# Fitting a minibinder to the Cof hydrolase of Kurthia

The binder covers a varied surface of the Cof hydrolase from Kurthia: a group of loops rich in aspartate, a partly hydrophobic helix, and a phenylalanine on a strand. All structures and binding changes described here come from computation, and none has been observed experimentally.

Target sequence: MTVRLLAIDVDGTLANSKGIVTERTRQVLHEAVARGLYVVISTGRSRSFLQCVSDQVALEQPLICNNGAEIWKNAAELLARRFMPVETGQEIIHIFKRYGVEHMWGNDEQGDFSPEMFQQVLQNPPMKLGAFFEDEHQLAAVRAEINALPDIEITSSDELNLEVMKYGTSKAHGLAELATEFSISLDDVMCFGDSYNDMEMFEECGTAVAMGNANDELKAMATYITATNDEDGVAQAIEQYVFAVQEPIA

Starting sequence of the 65-residue, four-helix binder: SRRRLIGRAAIELANLARILGEDADEVLEEFEEADDDEEMLDILEEYAREFGSDELLDFLEYIRR

Co-folded model of the target and the binder:
């Protein structure tokens, strides 16, 4: 088996706890590209909220944003976007407000929502709506009401967090679309993650690398466990499991 | 975890700096120099106030709880 594509989460994975992609990690990713691999960022973040990470990496490589709801073939070419119905998005925001949620985010085709947009009637179908919760009771109540809505997918990027997209949206489905575009089997993909929204990638990819800071459930699914994001775990795994064991792809 | 949320806030701050036309690389360099999570939070709060982001200040307070 030859790794042809690296799919890498951002928060808790590519970026360290200071929001930095280290020089070592950047150099390893550039070397992977020079060896003929694709390097794909796969994130719950919108394209705009990813920008400083993209600038630190400094590669023109594919992006999976919004948990798979927005897929870029490269920095300049949009491949796909997926939207919830506007009425469903409005009901999700109504549910958040009814339960006193104070930390919510979202976006649509026109960009990331300002705070005022959560006080207004939505004009456009959203790609993603997300929130952080005060405790597990608030989270459970909100999850139960959102699960009753049609045509949506729920995932989580952190503790006490929910993110909602159009049904069928995931990092894994976004990755499958890119792999098809590049004629790459998912068996030849190495993926990296630390949280629940990475589980589908771990199930589908040939090689799954859990960060040392990942939760126990994700680690149990992993092919390998690497060092933490504060210890350059992504770079270490690429050096050990790719560079040390396979020739450049010509 | 608290450390993961600090990292998320750091990325938000650096993106805000770019939007405002500030030197995001300088901001990231200051983050790199922080010795621990408490110092990092102090730096993030100072920048959030300087950039006028009440949303980020509220999120940083959530992180500290």
């Amino acid at each position: 088996m030859t790794v042809r594509l690296l799919a890498i989460d951002v928060d808790g994975t590519l970026a360290n706890s200071k929001g930095i992609v280290t020089e070592r990690t950047r150099q390893v990713l550039h070397e992977a590209v020079a060896r003929g691999l694709y390097v794909v960022i796969s994130t719950g973040r919108s394209r705009s909220f990813l920008q400083c990470v993209s600038d630190q990496v400094a590669l023109e490589q594919p992006l999976i944003c919004n948990n798979g709801a927005e897929i870029w073939k490269n920095a300049a070419e949009l491949l796909a976007r997926r939207f919830m119905p506007v009425e469903t998005g409005q009901e999700i925001i109504h549910i958040f407000k009814r339960y006193g949620v104070e930390h919510m985010w979202g976006n649509d085709e026109q960009g990331d929502f300002s705070p005022e947009m959560f006080q207004q009637v939505l004009q456009n179908p959203p790609m993603k709506l997300g929130a952080f919760f005060e405790d597990e009771h608030q989270l459970a109540a909100v999850r139960a009401e959102i699960n009753a809505l049609p045509d949506i997918e729920i995932t989580s990027s952190d503790e006490l967090n929910l993110e909602v997209m159009k049904y069928g949206t995931s990092k894994a489905h976004g990755l499958a679309e890119l792999a098809t575009e590049f004629s790459i089997s998912l068996d030849d993909v190495m993926c990296f993650g630390d949280s629940y929204n990475d589980m589908e990638m771990f199930e589908e990819c040939g090689t799954a690398v859990a960060m040392g800071n990942a939760n126990d459930e994700l680690k149990a699914m992993a092919t390998y466990i690497t060092a933490t994001n504060d210890e350059d775990g992504v770079a270490q795994a690429i050096e050990q499991y790719v560079f040390a064991v396979q020739e450049p792809i010509a | 975890s608290r450390r993961r949320l600090i990292g998320r806030a750091a990325i938000e701050l650096a993106n805000l700096a770019r939007i405002l036309g500030e030197d995001a690389d300088e901001v990231l360099e200051e983050f790199e120099e922080a010795d621990d999570d408490e110092e990092m939070l102090d730096i993030l709060e100072e920048y959030a106030r300087e950039f006028g982001s009440d949303e980020l200040l509220d999120f940083l307070e959530y992180i500290r709880r």

Helix 1 of the binder makes the most extensive contact, while helices 2 and 4 meet the target on either side. Every mutation is in the binder. Each variant is built on and compared with the parent sequence, the best design up to that point.

## 1. Positions 4 and 31

With Arg4 to Gln and Phe31 to Glu, predicted binding is far weaker than for the parent sequence. Arg4 forms salt bridges with target Asp158 and Asp194 and hydrogen bonds to the backbone of target Asp11 and Ser157. Neutral Gln exchanges all this for a hydrogen bond to target Asn229. Position 31 is peripheral in both designs, so the lost charge is the likelier cause.

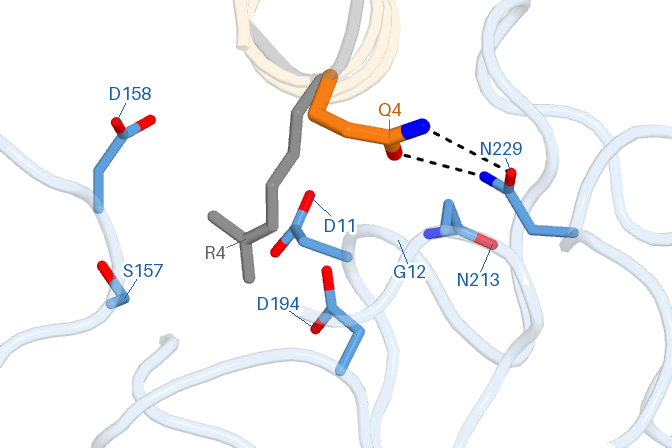
Arg4 to Gln near target Asp11, Asp158, Asp194 and Asn229, with the old side chain gray, the new one orange and target residues blue. Each close-up shows one of several predicted models, with close polar atoms joined by dashes; the description keeps to bonds found in a majority of the models.

## 2. Positions 8, 11 and 32

Mutating Arg8 to His, Ile11 to His and Glu32 to Tyr severely compromises predicted affinity. In the parent, Arg8 hydrogen bonds to target Ser157, Ile11 rests against target Gly19, Arg45, Cys52 and Val53, and Glu32 lies on target Ile20. The variant cannot be placed reliably, so its contacts are unknown.

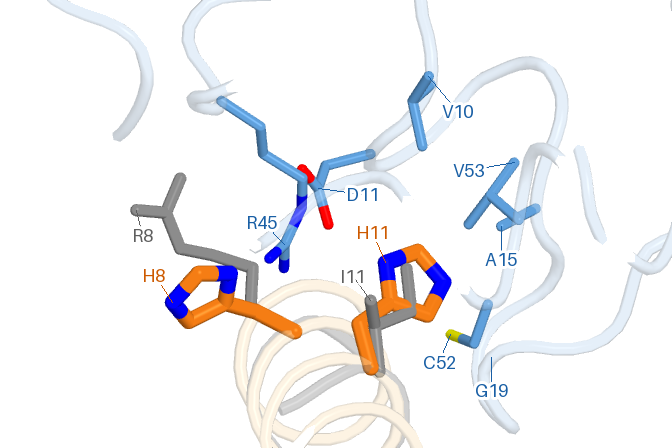
Ile11 to His and Arg8 to His, overlaid on the parent's pose near target Asp11, Arg45, Cys52 and Val53.

## 3. Positions 11 and 28

Ile11 to Gln with Leu28 to Gln is expected to leave the binder attached much less tightly. Gln11 finds a hydrogen bond to target Asp11 but gives up packing against target Arg45 and Cys52. Gln28 only grazes target Gln56, where Leu sits snugly. Polar amides appear to replace these hydrophobic side chains poorly.

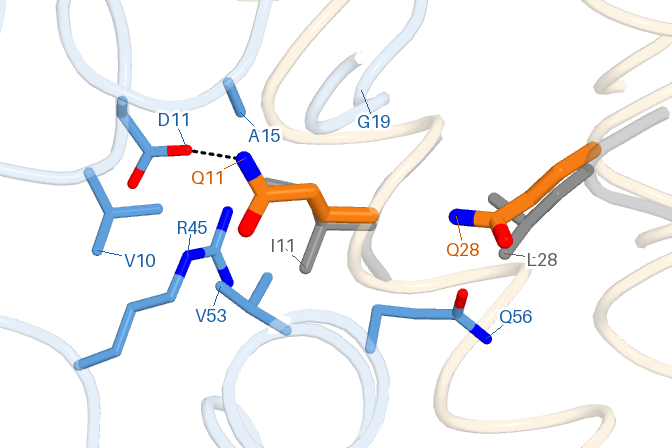
Ile11 to Gln and Leu28 to Gln beside target Asp11, Gly19, Val53 and Gln56.

## 4. Positions 5, 8 and 40

Were the binder to take on Leu5 to Arg, Arg8 to Gln and Met40 to Leu, the modelled result would be improved binding. Position 5, in helix 1, trades packing on target Phe132 for a salt bridge to target Asp158, which Arg4 releases. Gln8 retains little of Arg's contact, and Leu40, in helix 3, lies against target Lys18 as Met does. The new ion pair may help, as may removing a positive charge near target Arg45, but the effects cannot be separated. This variant becomes the parent sequence.

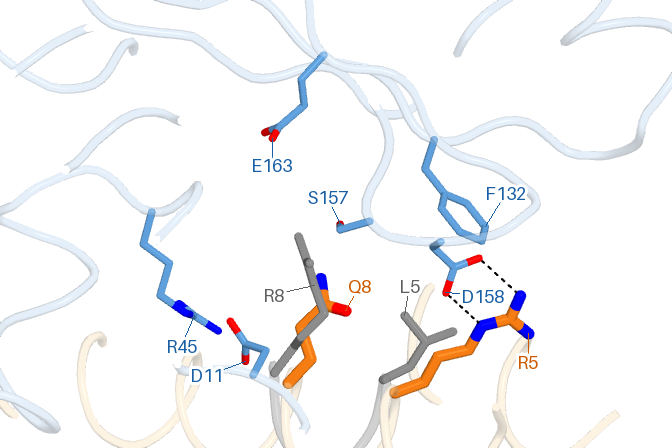
Arg8 to Gln and Leu5 to Arg near target Arg45, Phe132, Ser157 and Asp158.

## 5. Positions 11, 28 and 59

Ile11 to Trp, Leu28 to Arg and Phe59 to Tyr leave the binder's computed hold on the target much looser. Trp11 reaches further, to target Val10, Ala15 and Phe49, but binder Asn15 loses its hydrogen bonds to the target helix backbone, suggesting that the bulky ring displaces its neighbors. Arg28 loses Leu's contact with target Ile20, while Tyr59 stays against target Phe132.

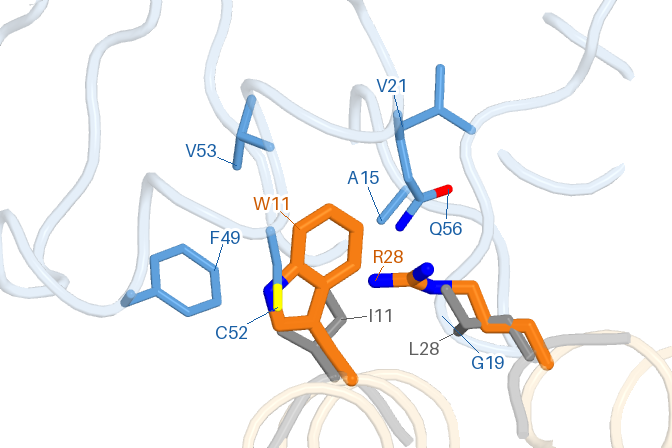
Ile11 to Trp and Leu28 to Arg among target Ala15, Phe49, Cys52, Val53 and Gln56.

## 6. Positions 4 and 7

Predicted binding strength for the variant carrying Arg4 to Trp and Gly7 to Ser is lower than for the parent. Trp4 keeps the hydrogen bond to the target Asp11 backbone and reaches target Phe132, but cannot form a salt bridge with target Asp194. Ser7 touches target Ser17 without Gly's backbone-to-backbone hydrogen bond, perhaps because a side chain hinders so close an approach.

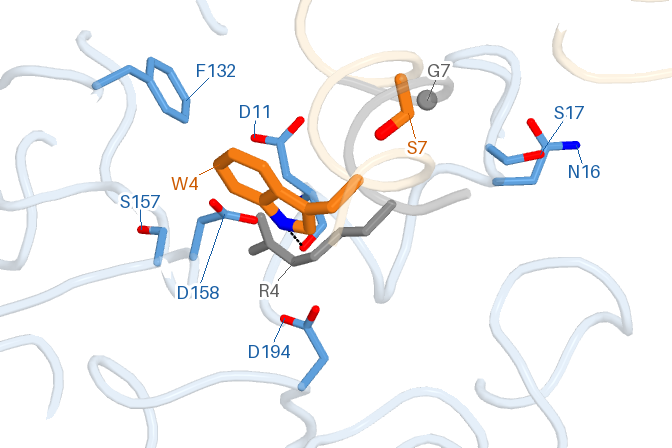
Arg4 to Trp and Gly7 to Ser near target Asp11, Ser17, Phe132 and Asp194.

## 7. Positions 5, 18 and 28

Together, Arg5 to Asn, Arg18 to Glu and Leu28 to Glu sharply reduce modelled affinity. Asn5 loses the salt bridge to target Asp158, and Glu18 loses Arg's contacts with target Ser48 and Gln51. Glu28 still meets target Ile20 and hydrogen bonds to target Gln56. Each mutation makes the binder more negative, which probably suits this acidic surface poorly.

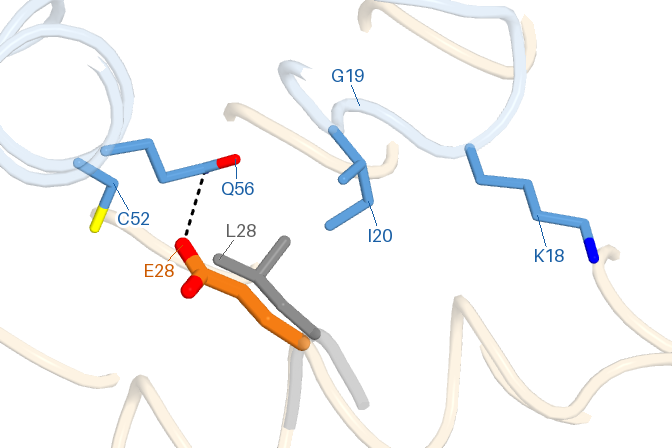
Leu28 to Glu beside target Lys18, Ile20, Cys52 and Gln56.

## 8. Positions 4 and 12

Arg4 to Lys with Glu12 to Asn is predicted to leave the binder gripping the target more tightly. Lys4 preserves the salt bridge to target Asp194 and the hydrogen bond to the target Ser157 backbone. It loses the one to the target Asp11 backbone but gains contact with target Gly12 and Ser195. Its compact ammonium group may fit these loops better than a broad guanidinium. Asn12, also in helix 1, replaces a salt bridge to target Arg45 with a hydrogen bond. Neither mutation is tested alone, and both enter the parent sequence.

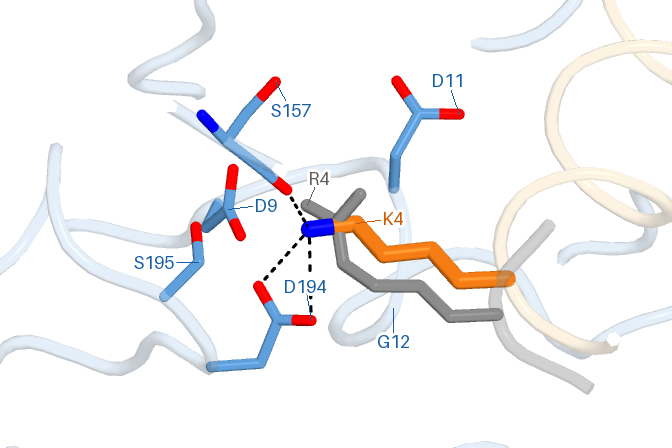
Arg4 to Lys among target Asp11, Gly12, Ser157, Asp194 and Ser195.

## 9. Positions 34 and 58

If the binder took on Ala34 to Glu and Asp58 to Ile, the computed result would be a large loss of binding. Loop residue 34 keeps its backbone hydrogen bond to target Lys18, and position 58 loses only a glancing contact with target His103. Some hydrogen bonds from helix 1 disappear, but the contacts do not clearly explain so large a drop.

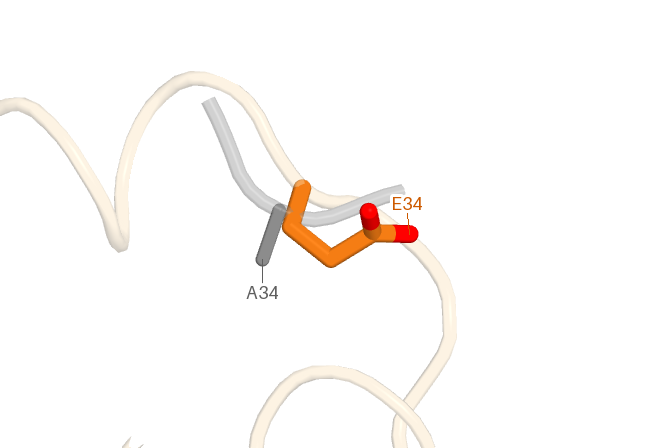
Ala34 to Glu, with no target residue near enough to be drawn.

## 10. Positions 4, 18 and 55

Lys4 to Asp, Arg18 to Lys and Glu55 to Arg greatly loosen the predicted hold. Asp4 puts a negative charge beside target Asp194, turning attraction into likely repulsion. Lys18 of the binder leaves target Ser48 for a salt bridge with target Asp55, and binder Arg55 adds a hydrogen bond to the target Met104 backbone. These gains apparently do not compensate.

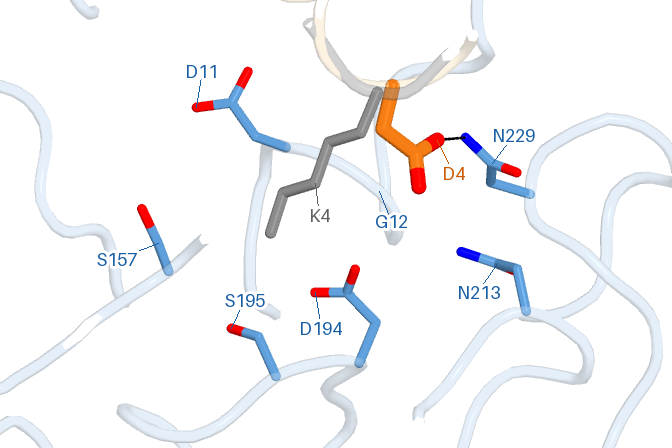
Lys4 to Asp near target Asp11, Asp194, Ser195 and Asn229.

## 11. Positions 5 and 62

With Arg5 to Tyr and Tyr62 to Phe, modelled binding strength falls far below the parent's. Tyr5 hydrogen bonds to the target Glu159 backbone but forfeits the salt bridge to target Asp158. In helix 4, Phe62 lacks the hydroxyl that bonds to the target Phe133 backbone; it stays on target Phe132 but leaves target His103 and Glu134. Either loss could matter.

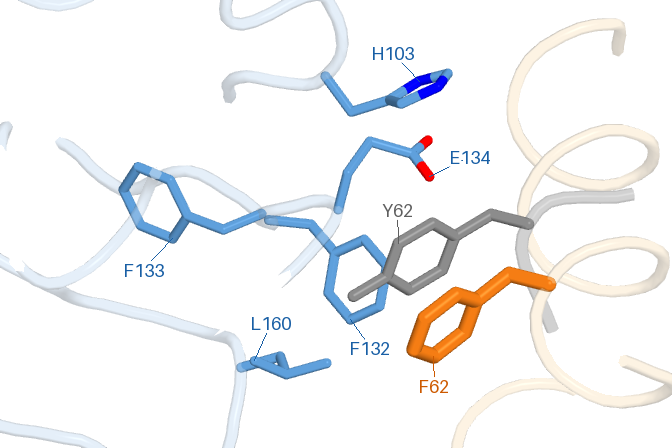
Tyr62 to Phe beside target His103, Phe132, Phe133 and Leu160.

## 12. Positions 4, 18 and 58

The mutations Lys4 to Ile, Arg18 to Gln and Asp58 to Thr badly compromise expected affinity. Nonpolar Ile4 only brushes target Asp194 and makes none of Lys's polar bonds, the most plausible cause. Gln18 switches from target Ser48 to target Asp55, and position 58 remains marginal.

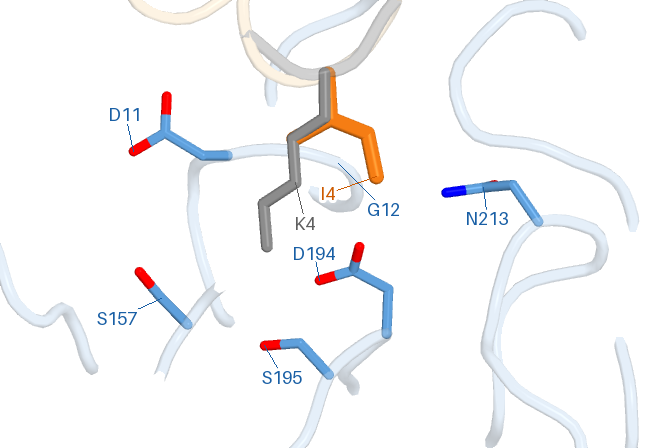
Lys4 to Ile near target Gly12, Ser157, Asp194 and Ser195.

## 13. Positions 8, 28 and 62

By prediction, Gln8 to Met, Leu28 to Arg and Tyr62 to Phe leave the binder far less tightly bound. The binder shifts on the target, and Met8 moves from target Asp11 and Arg45 to target Trp105 and Phe132. Arg28 leaves target Ile20 and Gln56, and Phe62 makes no lasting contact. Weakening helices 2 and 4 together may be what permits the shift.

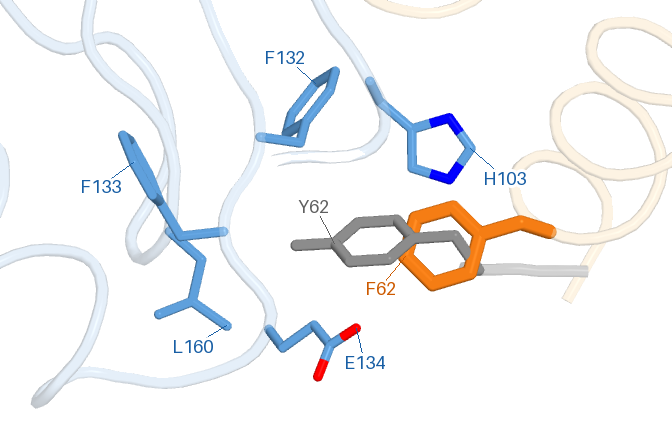
Tyr62 to Phe with target His103, Phe132, Phe133 and Glu134.

## 14. Positions 1, 3 and 14

Were the binder to adopt Ser1 to Asp, Arg3 to Ala and Ala14 to Val, a loss of binding would be expected. Asp1 drops the backbone hydrogen bonds to target Asp158 and Glu159, possibly repelled by their charge. Ala3 loses the salt bridge to target Asp230 and most contact with target Ser17. Val14, like Ala, rests on target Cys52.

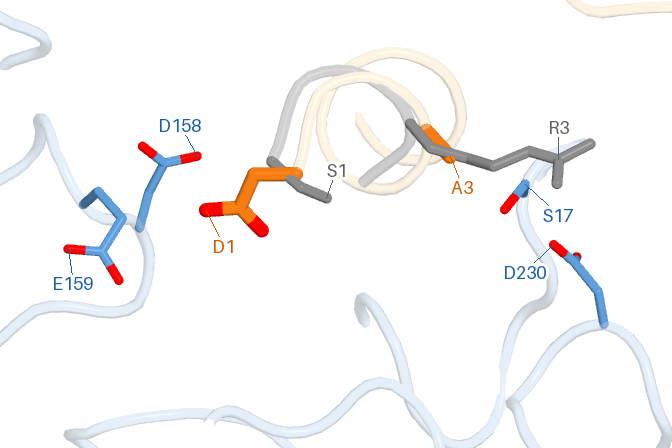
Ser1 to Asp and Arg3 to Ala near target Ser17, Asp158, Glu159 and Asp230.

## 15. Positions 4 and 62

Lys4 to His and Tyr62 to Lys leave the modelled hold much looser. No dependable placement emerges, so the new contacts cannot be read. His is mostly uncharged and is probably a poor partner for target Asp194, while Lys62 lacks the ring that covers target Phe132.

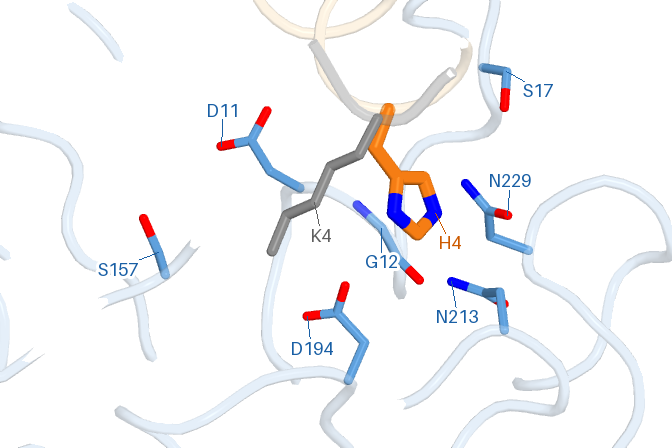
Lys4 to His, overlaid on the parent's pose near target Asp11, Ser157 and Asp194.

## 16. Positions 3 and 39

Predicted binding for the variant with Arg3 to Lys and Glu39 to Asp is about level with the parent, which is retained. Lys3 still lies against target Ser17, and position 39, in helix 3, makes no steady contact in either form. The salt bridge to target Asp230 disappears, as does the hydrogen bond from binder Lys4 to target Ser195, so neither seems essential.

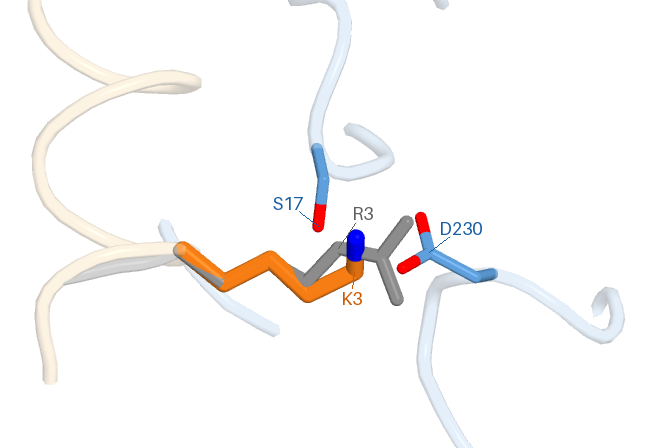
Arg3 to Lys beside target Ser17 and Asp230.

## What the target asks of a binder

The best design is variant 8, carrying Arg4 to Lys, Leu5 to Arg, Arg8 to Gln, Glu12 to Asn and Met40 to Leu. Its interface is confidently modelled, and it is predicted to bind far better than the starting design.

Final sequence: SRRKRIGQAAINLANLARILGEDADEVLEEFEEADDDEELLDILEEYAREFGSDELLDFLEYIRR

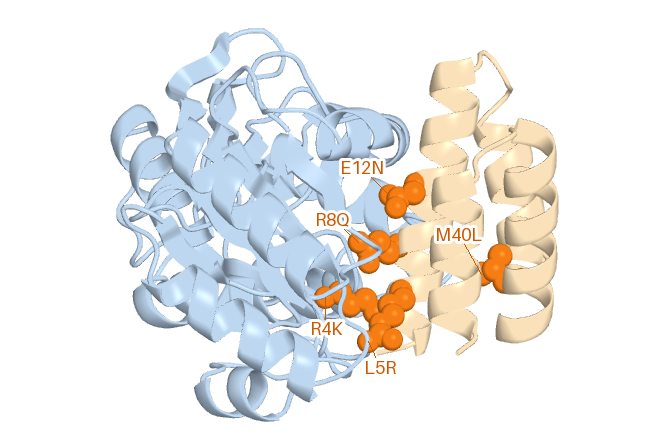
The final complex, with the target pale blue, the binder pale orange and side chains that differ from the start as orange spheres.

Because every variant combines mutations, preferences at single positions are inferences. The predictions favor positive charge at the start of helix 1, with Lys4 facing target Asp194 and Arg5 facing target Asp158. Further along, they favor Gly7 against target Ser17, neutral amides at positions 8 and 12 near target Arg45, and a medium-sized hydrophobe, Ile11, against target Cys52 and Val53. On the flanks, they favor Leu28 on target Ile20 and Gln56, and Tyr62, with its ring on target Phe132 and its hydroxyl bonded to the target Phe133 backbone.

They disfavor uncharged or acidic residues at position 4, polar or bulky residues at 11, polar or charged residues at 28, and loss of the tyrosine at 62.